# Nanobody variants against a Parcubacteria DUF1902 protein

The target was a DUF1902 domain-containing protein from the Parcubacteria group, possibly one domain of a longer chain.

Target sequence: MNTPQKGKVRWIVFKDTDTWYASCLEFNIVESGDDARIALINMFDAMTGYIESVAKVKGSRYQALNQKPADEYEKLWVIANSDKKIKSPYTIDTFGYSSISK

Starting binder, a nanobody (VHH) of 120 residues: EVQLVESGGGVVQPGGSLRLSCAASGFTFSSYFMSWVRQAPGKGPEWVSSITYSGIFKLYADSVKGRFTISRDNSKNTLYLQMNSLRPEDTALYYCAKEVLGLSYPPEYSSQGTLVTVSS

The site on the target combined helical residues (Phe27, Arg37, Leu40, Ile41, Phe44, Met47, Thr48, Ile51 and Glu52) with strand residues (Trp11, Thr94 and Tyr97 to Ser101). Numbering is sequential along each chain and follows no antibody scheme.

Every structure and binding outcome described here came from computational prediction, and none was measured. Each trial was compared with the parent sequence, meaning the best design up to that point.

## Trial 1: K58L and L103W

Binder Lys58 became leucine and Leu103 became tryptophan. The starting design could not be placed reliably on the target, so neither old residue had assignable contacts. The predicted outcome for engagement of the target was an improvement, and both substitutions were carried forward.

A defined pose emerged. Leu58 made backbone hydrogen bonds with target Ser98 and Ser99 and lay against target Ser101, while Trp103 met target Leu40. Removing a charge beside the strand or adding nonpolar surface at the helix could each have helped.

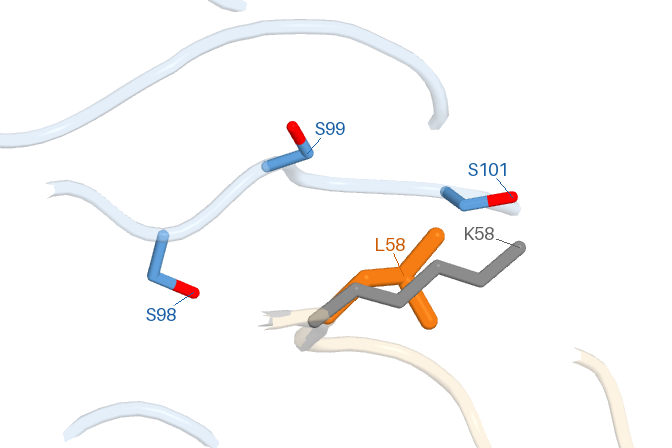
K58L beside target Ser98, Ser99 and Ser101, with the old side chain gray, the new one orange and target residues blue. Dashes in these pictures mark polar contacts in a single prediction; a bond that most other predictions lack is treated as absent in the text.

## Trial 2: F57L

Leucine replaced binder Phe57, which had nestled among target Phe27, Phe44, Met47, Thr48, Ile51 and Ile100. Predicted affinity following F57L fell sharply relative to the parent sequence, which was kept.

The variant had no dependable pose. Leucine is hydrophobic, but it probably lacked the size and flat shape to fill this largely nonpolar pocket between helix and strand.

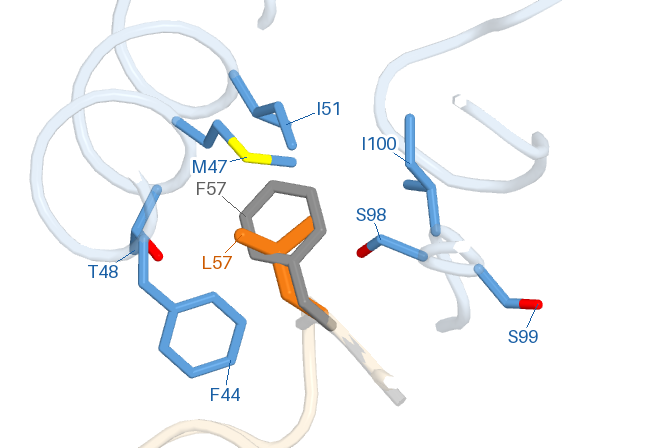
F57L among target Phe44, Met47, Thr48, Ile51 and Ile100.

## Trial 3: F57Y and L58K

The binder's pocket residue Phe57 became tyrosine, and Leu58, which ran along target Ser98, Ser99 and Ser101, returned to lysine. Incorporating the pair was predicted to reduce affinity greatly, and neither was kept.

No reliable placement was found. Tyrosine may have pushed a hydroxyl into nonpolar surroundings, and lysine restored a charge beside the strand, but their effects could not be separated.

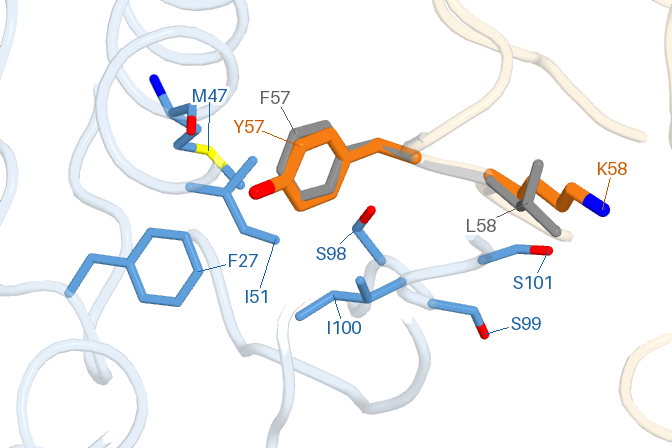
F57Y and L58K overlaid on the parent's pose, with target Phe27, Met47, Ile51 and Ser98 to Ser101.

## Trial 4: I56E

Glutamate replaced binder Ile56, which had rested on target Ile51 and shared a main-chain hydrogen bond with target Ser101. With I56E, modelled binding got worse, and the parent sequence stood.

The pose became uncertain. A carboxylate is costly to strip of water and was presumably a poor partner for target Ile51, particularly with target Glu52 nearby.

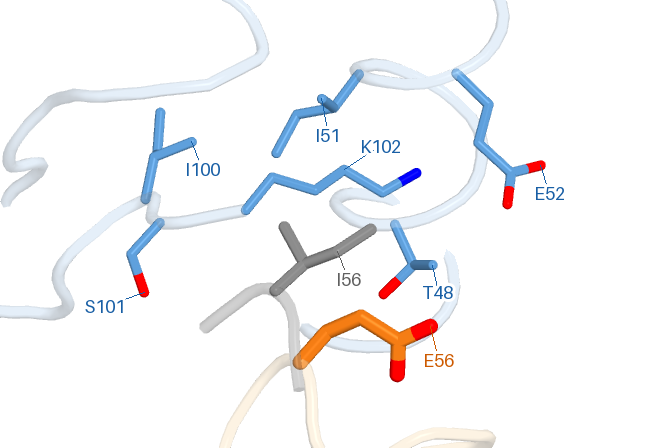
I56E near target Thr48, Ile51, Glu52 and Ser101.

## Trial 5: I56Y and F57I

Binder Ile56, in contact with target Ile51 and Ser101, became tyrosine, while Phe57 in the adjoining pocket became isoleucine. Introducing both substantially decreased predicted affinity, and they were dropped.

The binder had no well-defined position. A smaller, branched side chain at 57 may have underfilled the pocket, as suspected for leucine, although this trial alone could not exclude an effect of Tyr56.

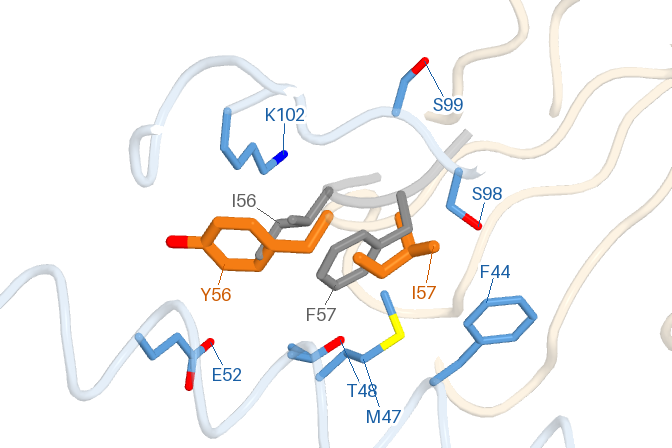
F57I and I56Y with target Phe44, Met47, Thr48, Glu52 and Lys102.

## Trial 6: G102M

Binder Gly102, which had made no consistent contact with the target, became methionine. The computed result for target engagement was an improvement, and G102M joined the parent sequence.

Met102 lay against target Trp11. Elsewhere, binder Tyr53 gained contact with target Asp45, and binder Trp103 with target Thr94. Methionine's flexible, sulfur-containing side chain suits aromatic surfaces, which probably contributed. Replacing glycine may also have steadied the loop.

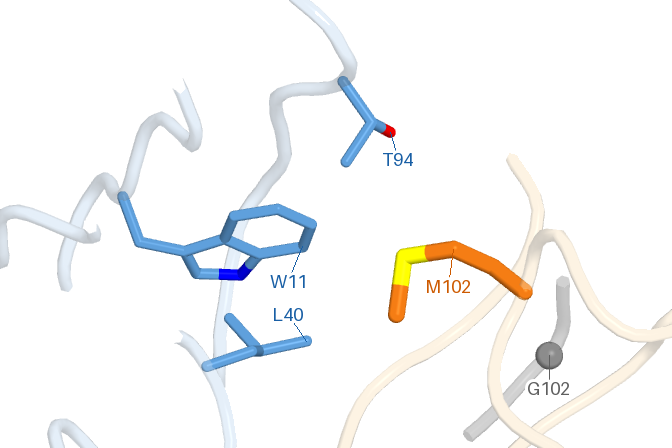
G102M with target Trp11, Leu40 and Thr94.

## Trial 7: W103L

Binder Trp103, by then touching target Ala36, Arg37, Leu40 and Thr94, went back to leucine. With the parent sequence as reference, predicted affinity was roughly maintained. The parent kept its tryptophan.

Leu103 reached the same target residues except Leu40. The large indole ring therefore seemed to offer little beyond what a smaller hydrophobic side chain supplied, at least with binder Met102 present.

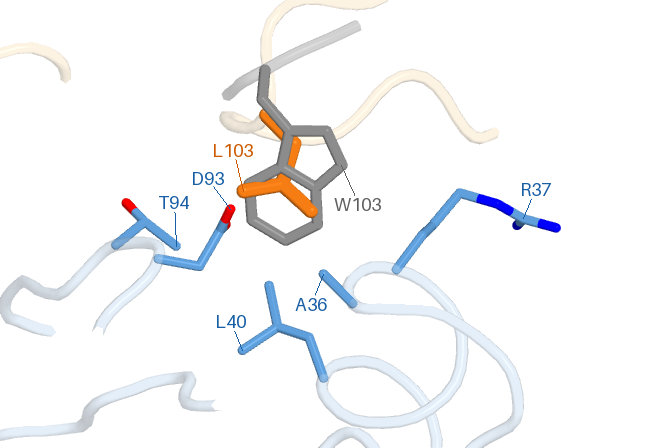
W103L with target Ala36, Arg37, Leu40 and Thr94.

## Trial 8: L58T, M102S and P107S

Binder Leu58 became threonine, and Met102 and Pro107 both became serine. Leu58 had leaned on target Ser99 and Ser101, and Met102 on target Trp11, whereas Pro107 had no persistent partner. Incorporating the three was expected to reduce affinity, so the parent sequence was retained.

Thr58 preserved the backbone hydrogen bonds but lost the packing, and Ser102 only grazed target Trp11. Binder Trp103 gained contact with that tryptophan and lost target Arg37. Poorer packing at 58 and 102 was a plausible cause, though losing the proline could also have loosened the loop.

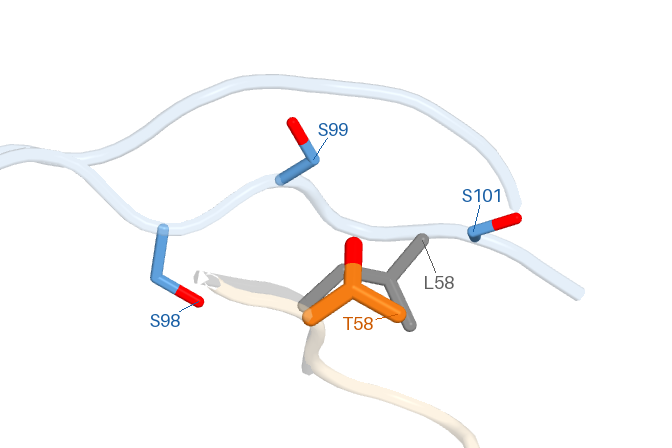
L58T beside target Ser98, Ser99 and Ser101.

## Trial 9: F57H

Histidine replaced binder Phe57 in the pocket lined by target Phe27, Phe44, Met47 and their neighbors. When it came to F57H, predicted binding got much worse, and phenylalanine stayed.

No trustworthy pose remained. Histidine's ring is aromatic but smaller and more polar, so a flat ring alone was apparently insufficient.

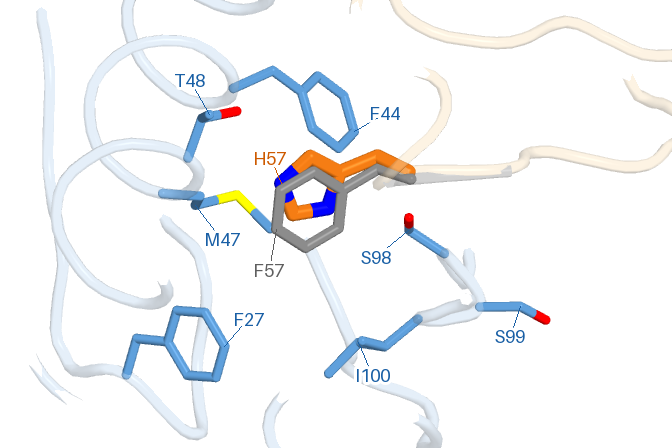
F57H overlaid on the parent's pose, with target Phe27, Phe44, Met47, Thr48 and Ile100.

## Trial 10: I56Y

Binder Ile56, the partner of target Ile51 and Ser101, became tyrosine, this time alone. Introducing I56Y left modelled affinity essentially unchanged, and it was not adopted.

Tyr56 kept both interactions and also reached target Glu52 and Lys102, while binder Leu58 stopped packing against target Ser99. The position evidently had room for a larger side chain that could still cover target Ile51. This pointed to F57I as the main liability in trial 5, although the parent sequence had since changed.

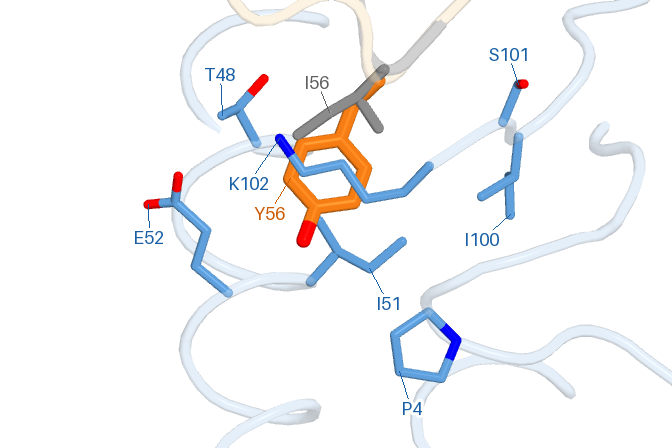
I56Y with target Ile51, Glu52, Ser101 and Lys102.

## Trial 11: I56S

Serine replaced binder Ile56 at its contact with target Ile51 and Ser101. The predicted outcome for engagement was a large loss, and the substitution was discarded.

The variant could not be placed with confidence. Serine has the same backbone groups for hydrogen bonding, so the missing ingredient was probably nonpolar bulk against target Ile51.

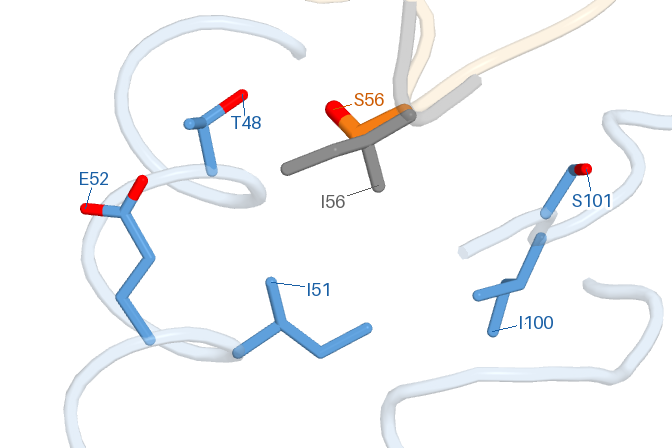
I56S overlaid on the parent's pose, with target Thr48, Ile51, Glu52 and Ser101.

## Trial 12: I56E

Glutamate again replaced binder Ile56 beside target Ile51 and Ser101, now in a parent sequence carrying Met102. Computed affinity decreased steeply against that parent, and isoleucine remained.

Once more there was no settled pose. The added contact at target Trp11 apparently could not compensate for a charge on this nonpolar patch.

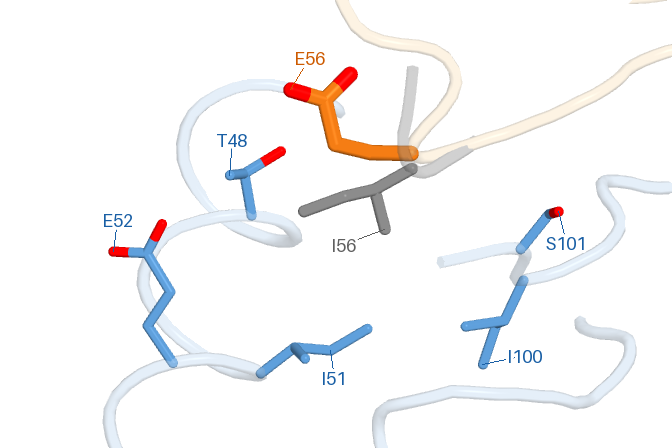
I56E with target Thr48, Ile51, Glu52, Ile100 and Ser101.

## Trial 13: L58Q and S104R

Binder Leu58, lying along target Ser98, Ser99 and Ser101, became glutamine. Binder Ser104, which had no regular contact, became arginine. Incorporating both was predicted to make little difference to affinity, and the parent sequence was unchanged.

Gln58 held the backbone hydrogen bonds without leucine's packing, and Arg104 formed a salt bridge with target Asp93. A gain and a loss may have cancelled, or both may have been minor, as is common for salt bridges exposed to water.

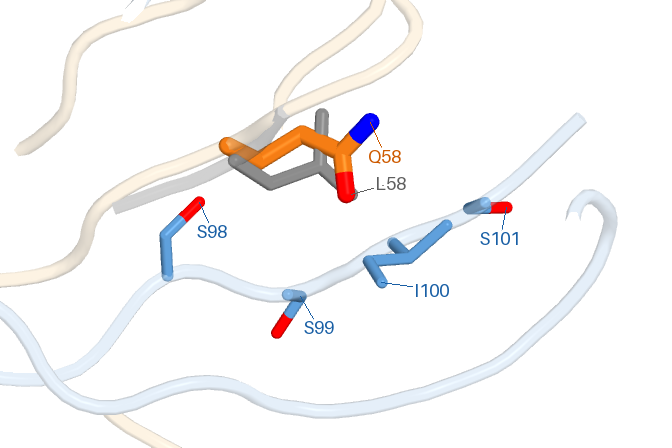
L58Q along target Ser98 to Ser101.

## Trial 14: F57D, L58Y and L101H

In the binder, the pocket residue Phe57 became aspartate, Leu58 beside the target strand became tyrosine, and Leu101 became histidine. Leu101 had only brushed target Arg37, Leu40 and Ile41. With this combination, modelled binding got far worse, and none of it was kept.

The pose was too uncertain to assign contacts. Given the other results at 57, a charge in the hydrophobic pocket was the likeliest cause, but no substitution was isolated.

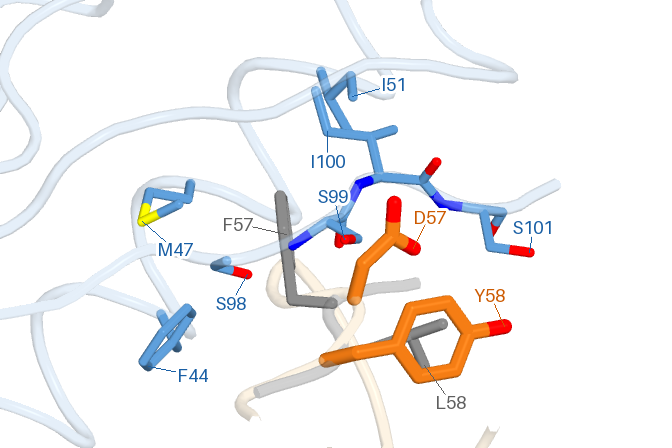
F57D and L58Y overlaid on the parent's pose, with target Phe44, Met47, Ile51 and Ser98 to Ser101.

## Trial 15: Y53P, L58Q and W103L

Binder Tyr53 became proline, Leu58 glutamine and Trp103 leucine. Tyr53 had touched and hydrogen-bonded to target Asp45, Leu58 had followed the target's serine-rich strand, and Trp103 had covered target Ala36, Arg37, Leu40 and Thr94. Introducing the three increased predicted affinity, and all entered the parent sequence.

Gln58 kept the backbone bonds and the packing against target Ser99, and added a hydrogen bond to the backbone of target Ser101. Neither Pro53 nor Leu103 made lasting contact, so the contacts did not readily explain the gain. Proline may have stiffened its loop in a useful shape, but it was never tested alone.

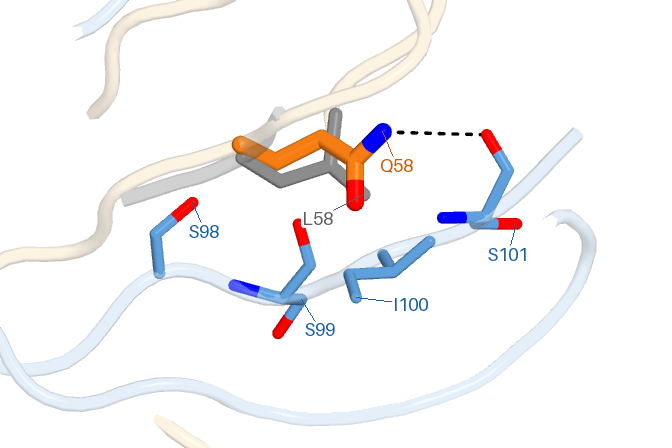
L58Q with target Ser98, Ser99, Ile100 and Ser101.

## Trial 16: F33I and L59N

Binder Phe33, which sat against target Ile41 and Phe44, became isoleucine. Binder Leu59, against target Trp11 and Phe44, became asparagine. The computed outcome for engagement was a large loss, and the parent sequence stood.

Ile33 scarcely reached the old partners, and Asn59 instead touched and hydrogen-bonded to target Ser98. Binder Gln58 lost its hydrogen bonds to target Ser98 and Ser101. New contacts from binder Phe57 to target Ser98 and binder Leu101 to target Arg37 did not compensate. Both substitutions withdrew packing from target Phe44, a likely cause whose division between them was unknown.

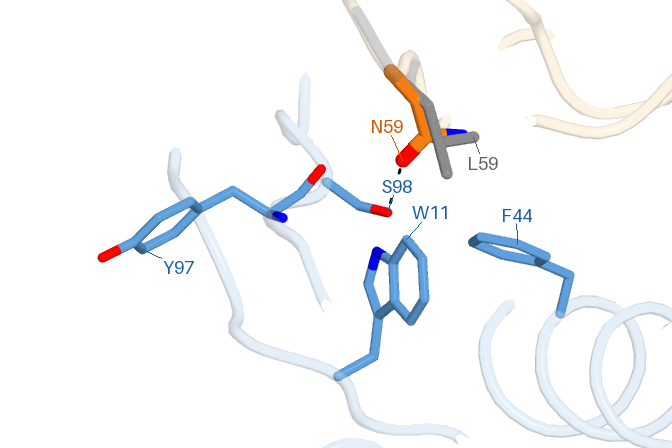
L59N with target Trp11, Phe44, Tyr97 and Ser98.

## Trial 17: Y105S

Serine replaced binder Tyr105, which had rested against target Arg37. Predicted affinity following Y105S increased over that of the parent sequence, and the substitution was carried forward.

Ser105 made only glancing contact with target Arg37, and binder Gln58 lost its hydrogen bond to the backbone of target Ser101. These changes did not account for the improvement. One possibility was that a smaller neighbor left the arginine freer to interact with water or other binder residues.

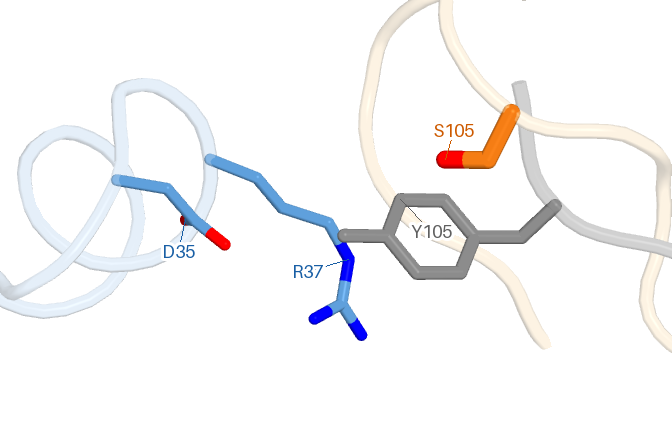
Y105S near target Asp35 and Arg37.

## Trial 18: Q58K

Lysine replaced binder Gln58, which had made backbone hydrogen bonds with target Ser98 and Ser99 and lain against the latter. For Q58K, predicted binding got worse, and glutamine was retained.

Lys58 kept the backbone bonds and gained a hydrogen bond to target Ser101, but lost the packing. The cost of partly burying a charge may have outweighed the new bond. Together with the neutral W103L result, this suggested that removing lysine had helped in trial 1.

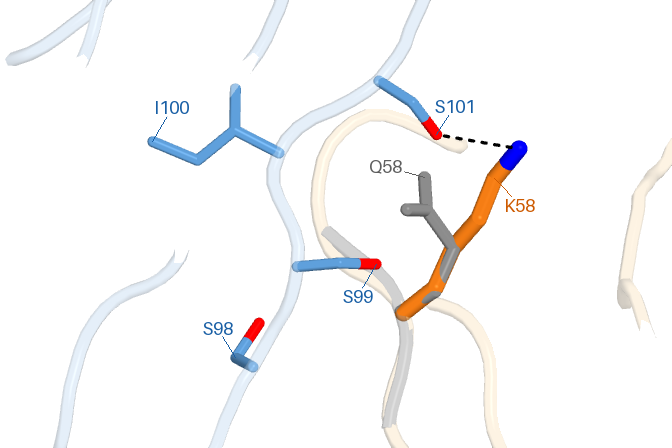
Q58K along target Ser98 to Ser101.

## The resulting design

The best design overall came from trial 17 and differed from the start by Y53P, K58Q, G102M and Y105S. Its predicted binding was far better than the start's, with moderate confidence in the modelled interface.

Final sequence: EVQLVESGGGVVQPGGSLRLSCAASGFTFSSYFMSWVRQAPGKGPEWVSSITPSGIFQLYADSVKGRFTISRDNSKNTLYLQMNSLRPEDTALYYCAKEVLMLSSPPEYSSQGTLVTVSS

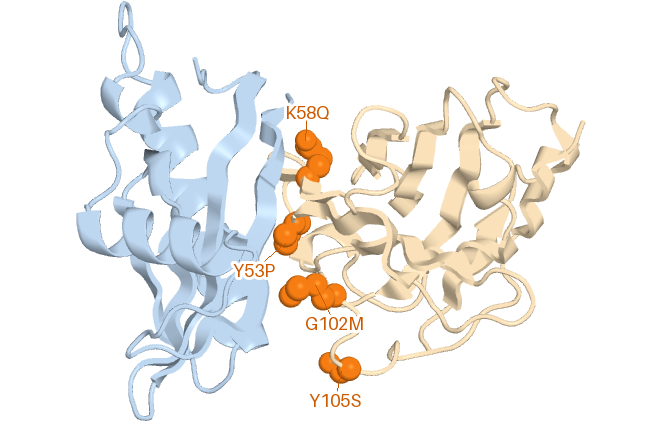
The whole final complex, with the target pale blue, the binder pale orange and side chains that differ from the start as orange spheres.

## What this target wants from a binder

The predictions favored a hydrophobic core beside backbone pairing with the target's Ser98 to Ser101 strand. Binder position 57 needed phenylalanine in the pocket around target Phe27, Phe44 and Met47, and every variant that replaced it fared far worse. Position 56 needed enough nonpolar surface to cover target Ile51, which isoleucine or tyrosine supplied. Position 58 bonded mainly through its backbone and suited uncharged glutamine or leucine.

Around that core, the models favored methionine at binder position 102 against target Trp11, and keeping the binder's Phe33 and Leu59 pair against target Phe44. Binder Thr52 also touched target Phe44, and binder Glu99 formed a salt bridge with target Arg37, although neither was varied. Large aromatics appeared dispensable at binder positions 53 and 103, and serine was preferred to tyrosine at 105.

The predictions argued against replacing binder Phe57, placing serine or glutamate at 56 or lysine at 58, and giving up hydrophobic packing on target Trp11 and Phe44 for smaller or polar side chains.